The target is a LuxR family transcriptional regulator from Streptomyces.

Target sequence: MRNHLETAIRTQLLAVAEDRDLDITTGDVAALTDAAVTAAYAPSLLAGPTELTNQQTGVLVGLALGDSVKVTARRMCLSVHTVKTHRRQLYKALGARTAPEAVAIAMSLGLLRLQRPLAVPGQRDGSAA

Starting nanobody, numbered sequentially along the chain: EVQLVESGGGVVQPGGSLRLSCAASGFTFEPYDMYWYRQAAGIERELIASITLYGRTSYVDSVKGRFTISRDNSENTMYLQMNSLRAEDTGLYYCTAMAMFIVRTSAPYEGNYWGQGTLVTVSS

Predicted structure:
């Protein structure tokens, strides 16, 4: 099953590259194919939680910002031990093994999204630097 | 329900001090940047102070050195300490919250929530 998907993706990437006269290497195709297969087999893309607890929410934001456990604990007014426990529970709920995987799964499930870069609230939106 | 409520406004003589509060309910605001705005009669609302989720502060020149923004995430409250008040500080003071990442919860939040404001009057 995985080999069939990998072959199909590689074939399509090569076809598109030829159709559009793209200058990509065999190594580029292999890397893009591996990334696409990895995304397709990411746990929780097809199933997962629809909501997180308030504590899991704060931990997930910390992961998305690249904060350490200590920085997250300070922001949430919790102990480091408590934050580690919430991270473990969050990984289990998302079916993730690492922080980047947890963030990616959460975004693909619609649990987390990036808000537009901050325009100063209540002032003229986005028209001046 | 998600709500930001300003308080602590009042009437004060020039040179006096006030401390404004902005309390969040219905959400925890620790992952949010927080802002104070003011609006004098007949003038557009202006940003006067900000504090990031990490506690880094910024002020407009007209209040720098006189106003201090701070936050207490354990109480879901932000503060504006206003010292050496002047007549031109008179106005309606608002707080707002903005997050870089929005997490889907059962209670949606847009990050542009505004309260009714708290009135500060500096009478000469």
């Amino acid at each position: 099953m995985r080999n069939h998907l990998e072959t199909a993706i590689r074939t399509q990437l090569l076809a598109v590259a030829e159709d559009r006269d793209l200058d990509i290497t065999t190594g580029d195709v292999a890397a893009l194919t591996d990334a696409a297969v990895t995304a397709a087999y990411a746990p929780s893309l097809l199933a997962g939680p629809t909501e997180l607890t308030n504590q899991q929410t704060g931990v997930l934001v910390g992961l998305a910002l690249g904060d350490s456990v200590k920085v997250t604990a300070r922001r949430m007014c919790l102990s480091v031990h408590t934050v580690k426990t919430h991270r473990r529970q969050l990984y289990k709920a998302l079916g993730a093994r690492t922080a980047p995987e947890a963030v990616a799964i959460a975004m693909s499930l619609g649990l987390l999204r990036l808000q537009r870069p901050l325009a100063v609230p209540g002032q003229r939106d986005g028209s001046a630097a | 329900e998600v709500q930001l409520v300003e308080s602590g406004g009042g009437v004060v003589q020039p040179g006096g001090s006030l401390r404004l509060s902005c309390a969040a309910s219905g959400f925890t605001f620790e992952p949010y940047d927080m802002y104070w705005y003011r609006q004098a009669a007949g003038i557009e609302r202006e940003l006067i102070a900000s504090i990031t989720l990490y506690g880094r502060t910024s002020y407009v020149d007209s209040v720098k050195g006189r106003f201090t923004i701070s936050r207490d995430n354990s109480e879901n409250t932000m503060y504006l300490q206003m010292n050496s008040l002047r007549a031109e500080d008179t106005g309606l003071y608002y707080c707002t919250a903005m997050a870089m990442f929005i997490v889907r919860t059962s209670a949606p939040y847009e990050g542009n929530y505004w309260g009714q404001g708290t009135l500060v009057t500096v009478s000469s």

All structures and binding changes here are computational predictions rather than measurements.

Give me a call on the binder swaps Met98Gln/Ala99Glu: keep, cut, or indifferent? Cut; predicted binding worsens. In the starting CDR3 loop, Met98 rests against target Gln115 and Leu118, while the Ala99 backbone hydrogen-bonds to that glutamine. The mutant cannot be placed reliably, so a poor fit for polar side chains here is only a guess.

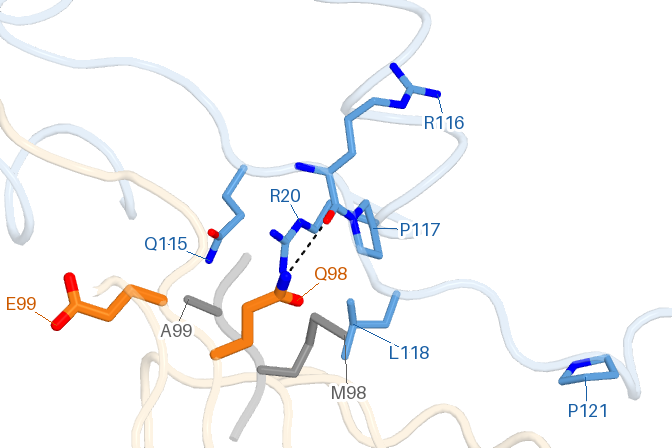
Met98Gln/Ala99Glu near target Gln115 and Leu118, with old side chains gray, new ones orange and target residues blue. Each close-up shows one of several predicted models, with close polar atoms joined by dashes; a bond that most other predictions lack is treated as absent in the text.

Does Glu30Phe/Ser106Pro make this a weaker binder? Yes, weaker in the model. Glu30 in CDR1 lies against target Arg75, and Ser106 in CDR3 grazes target Glu51. Losing an acid beside the arginine or stiffening the loop could hurt, but the mutant's position is too uncertain to tell.

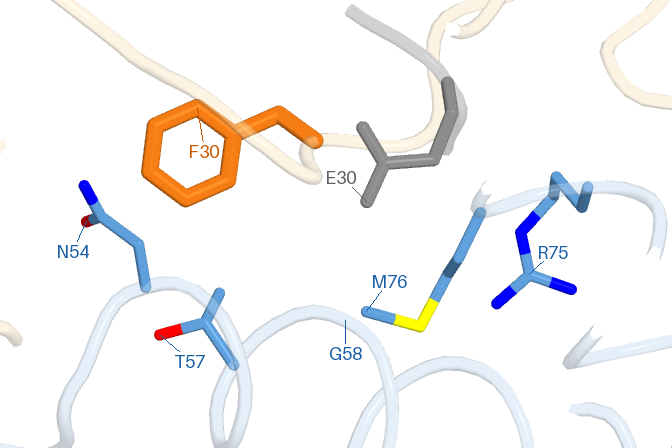
Glu30Phe, laid onto the earlier design's pose, near target Asn54, Arg75 and Met76.

Would the Pro31Met/Glu110Ala mutant be a stronger or a weaker candidate? Weaker, the prediction suggests. Binder Pro31 originally touches target Val61, and binder Glu110 only brushes target Gln115. No dependable arrangement emerges to explain the loss, and the starting design stays.

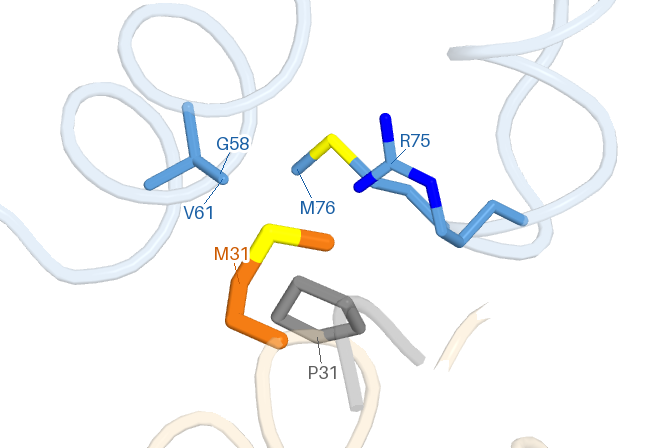
Pro31Met near target Gly58 and Val61.

Can you tell me whether Met100Leu/Arg104Met improves or worsens binding? It improves predicted binding, giving us a new best design so far. Binder Leu100 keeps the contact with target Leu114 and the backbone hydrogen bond to Gln115. Binder Met104 retains target Gly110 and Leu111 and adds Arg113. Elsewhere, binder Glu110 gains a salt bridge to Arg113 and a backbone hydrogen bond to Gln115. Either swap could be responsible.

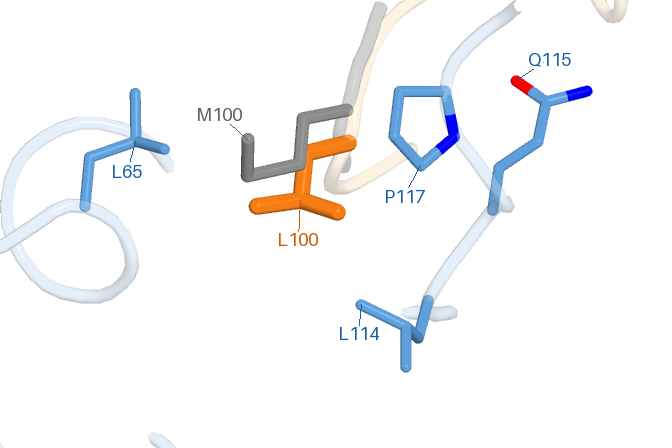
Met100Leu near target Leu65, Leu114 and Gln115.

Does Glu30Asn/Pro31Ile lose or gain affinity against that design? It gains a great deal of predicted affinity, and both swaps carry forward. Binder Asn30 hydrogen-bonds to target Arg75 in place of a salt bridge, while Ile31 offers target Val61 a larger hydrophobic side chain. The nanobody shifts, bringing its Thr28 to target Asn54 and Thr57, and its Ser74 to target Cys77. This broader fit may explain the gain, which belongs to the pair.

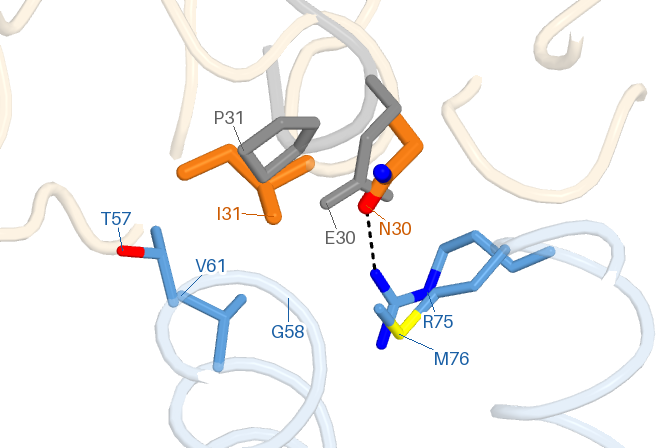
Glu30Asn/Pro31Ile near target Val61 and Arg75.

Does binding survive Leu100Ile intact? Yes, it is predicted to be about the same, so Leu100 stays. The isoleucine leans on target Leu65 instead of Leu114 and preserves the backbone bond to Gln115, apparently trading one hydrophobic contact for a comparable one.

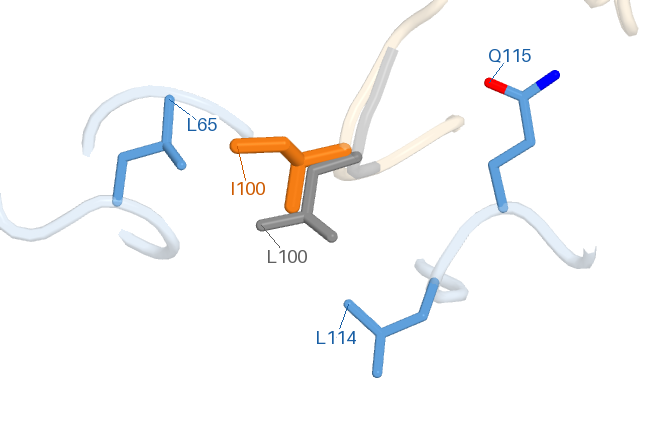
Leu100Ile near target Leu65 and Leu114.

What is your call on Tyr35Phe/Tyr54Asp: keep, cut, or indifferent? Cut; computed binding is far worse. Tyr54 in CDR2 lies against target Val71 and Asp67, hydrogen-bonding to the latter. Aspartate instead puts like charges together, which probably outweighs its new salt bridge to target Arg75. Binder Asn30 also loses its hydrogen bond to that arginine, and position 35 gives up a faint contact with target Val120.

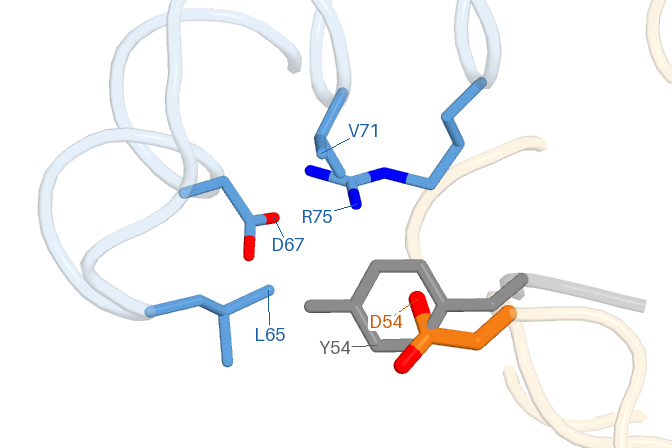
Tyr54Asp near target Asp67, Val71 and Arg75.

Does Tyr54Gly weaken the binder? Yes, it is predicted to. Glycine has no side chain to reach target Asp67 or Val71, the nanobody moves, and its Ile102 stops packing against target Arg113. Since no charge is introduced, the tyrosine itself seems to be useful.

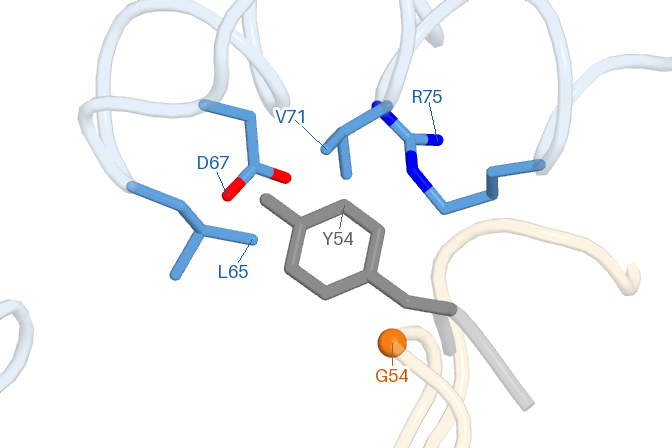
Tyr54Gly near target Asp67 and Val71.

Would Ile31Val/Leu53Thr make a stronger or a weaker candidate? Much weaker, according to the model. The smaller side chains still touch target Val61 and Arg75, respectively, but binder Phe101 loses contact with Val61. Looser packing is plausible, though the contacts hardly explain so large a drop.

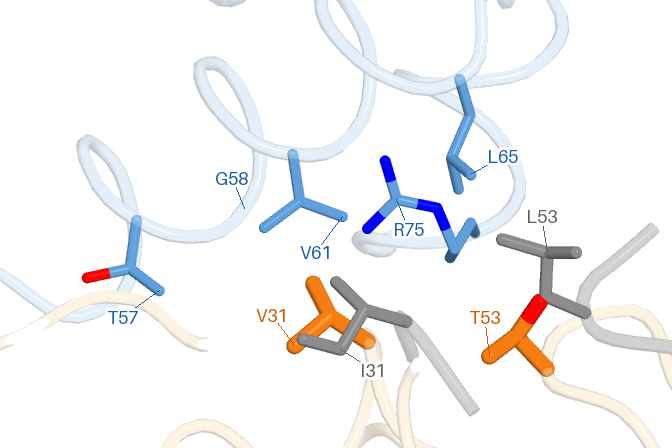
Ile31Val/Leu53Thr near target Val61 and Arg75.

Does Met104Leu improve or worsen binding? Neither; it looks neutral in the prediction and is not adopted. Leucine gives up methionine's packing against target Gly110, Leu111 and Arg113 but keeps the backbone bond to Leu111, suggesting that this packing adds little.

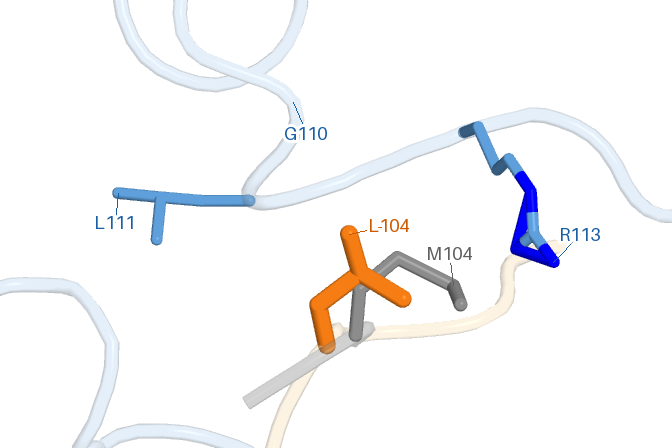
Met104Leu near target Gly110, Leu111 and Arg113.

Could you tell me whether Asn30Tyr/Ile102Glu loses or gains affinity? It loses predicted affinity. Binder Tyr30 spreads over target Gly58, Arg75 and Met76, hydrogen-bonding to the Asn54 backbone instead of Arg75. Binder Glu102 keeps its hold on target Arg113 and also touches Gln115. As the nanobody shifts, its Met98 meets target Pro117 and its Ser74 leaves target Cys77. The added contacts may come at the price of a poorer overall fit.

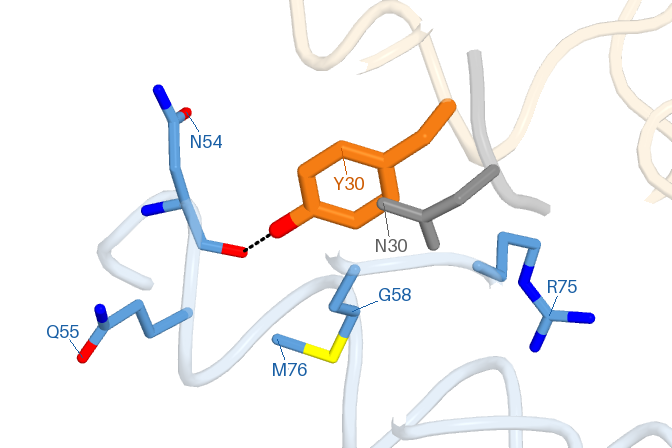
Asn30Tyr near target Asn54, Gly58, Arg75 and Met76.

Does binding come through Leu100Pro/Met104Arg intact? Yes, modelled binding is about level, and the best design so far stands. In a shifted pose, binder Pro100 keeps a backbone bond to target Gln115 but loses Leu114. Binder Arg104 adds hydrogen bonds to the target backbone at Thr50 and Leu52, so a loss and a gain may cancel.

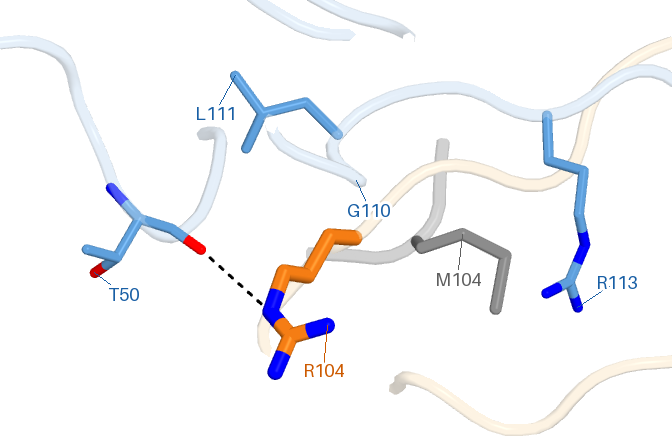
Met104Arg near target Thr50, Leu111 and Arg113.

And Met104Arg alone: keep, cut, or indifferent? Keep; predicted binding improves, making this the best design so far. Arginine donates hydrogen bonds to the target backbone at Thr50 and Leu109, which methionine's side chain cannot do, while its main chain pairs with target Leu52 and Leu111. This suggests that proline cancelled the benefit in the previous mutant. It also hints that Leu100 drove the earlier Met100Leu/Arg104Met gain, although CDR1 has changed since.

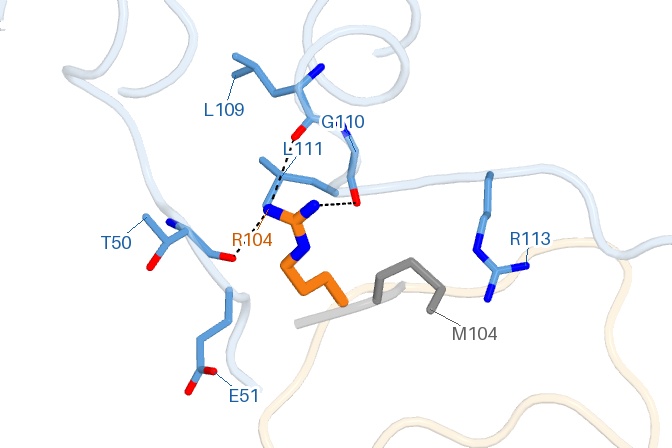
Met104Arg near target Thr50, Leu109 and Leu111.

Does Met98Trp/Ile102Val make a weaker binder? No, computed binding is essentially unchanged, and the swaps are left behind. Binder Trp98 exchanges target Pro121 for Gln115, Pro117 and Leu118, plus a hydrogen bond to the Arg116 backbone. Binder Val102 preserves isoleucine's contacts. The ring's extra contacts bring no evident benefit, perhaps because this end of the target is flexible.

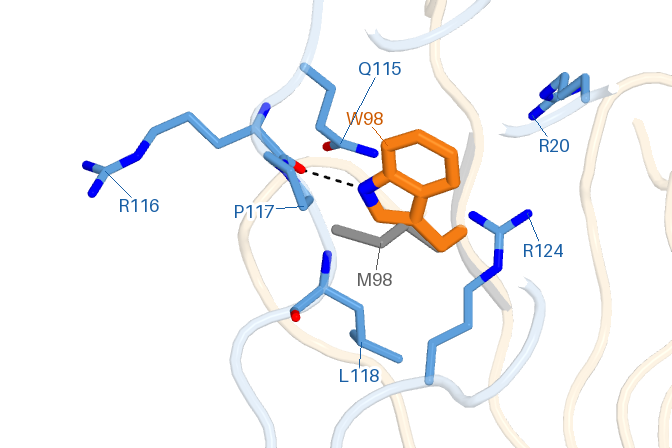
Met98Trp, with the old binder laid onto the new pose, near target Gln115, Arg116, Pro117 and Leu118.

Is Thr28Ser/Glu110Thr a stronger or a weaker candidate? Weaker, by prediction. Binder Ser28 still hydrogen-bonds to target Asn54 and touches Thr57, but no longer packs against Asn54. Binder Thr110 cannot form the salt bridge to target Arg113, and binder Asn30 slips off target Met76. Any of these losses could contribute.

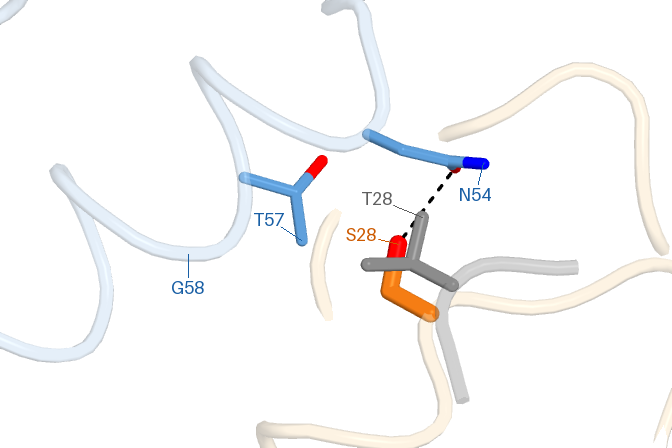
Thr28Ser near target Asn54 and Thr57.

Can you say whether Tyr54Asp by itself improves or worsens binding? It worsens predicted binding. The aspartate again bridges to target Arg75 while sitting near Asp67, where repulsion is likely, and binder Asn30 loses its Arg75 hydrogen bond and its contact with target Met76. The drop is milder than with Tyr35Phe included, but position 104 also differs, so we cannot firmly blame Phe35 for the difference.

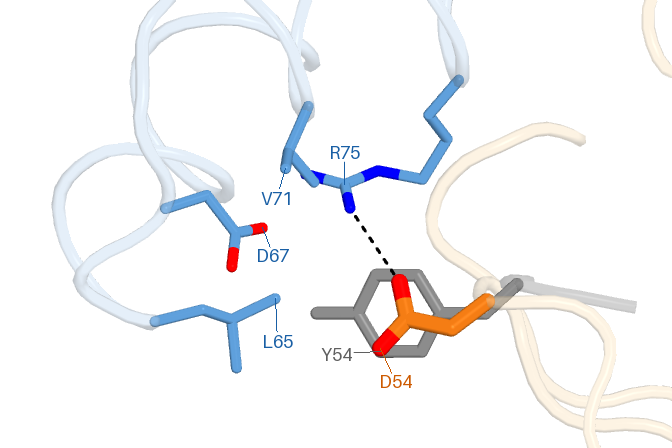
Tyr54Asp near target Asp67, Val71 and Arg75.

The best design overall differs from the start by Glu30Asn/Pro31Ile/Met100Leu, with arginine back at position 104. It is predicted to bind far better than the start, with moderate confidence in the modelled interface.

Its sequence: EVQLVESGGGVVQPGGSLRLSCAASGFTFNIYDMYWYRQAAGIERELIASITLYGRTSYVDSVKGRFTISRDNSENTMYLQMNSLRAEDTGLYYCTAMALFIVRTSAPYEGNYWGQGTLVTVSS

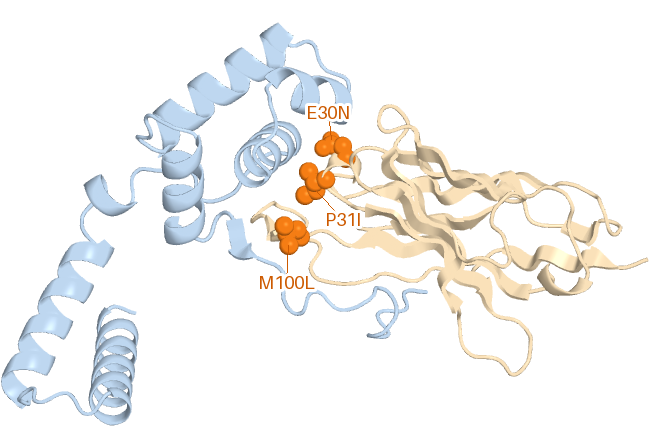
The whole final complex, with the target pale blue, the binder pale orange and the side chains that differ from the start as orange spheres.

So what does this target want from a binder? The predictions favor a CDR3 whose backbone at positions 100, 102 and 104 pairs with target Gln115, Arg113 and Leu111. Leucine or isoleucine suits position 100, and arginine does best at 104, apparently by reaching the target's backbone. Between them, hydrophobic Phe101 sits among target Ala64, Leu65, Leu112 and Leu114, while position 102 seems to accept isoleucine or valine. Farther along, acidic Glu110 complements target Arg113.

In the binder's other loops, the predictions favor polar Asn30 at target Arg75 together with hydrophobic Ile31 at target Val61, supported by binder Thr28 and Leu53. Binder Tyr54 supplies both a ring for target Val71 and a hydrogen bond for Asp67.

They argue most directly against aspartate or glycine at binder position 54. The paired swaps also caution against shrinking 31 and 53 together, making 98 and 99 polar, placing an aromatic ring at 30 or proline at 100, and removing the acid at 110, though none of those changes is tested alone.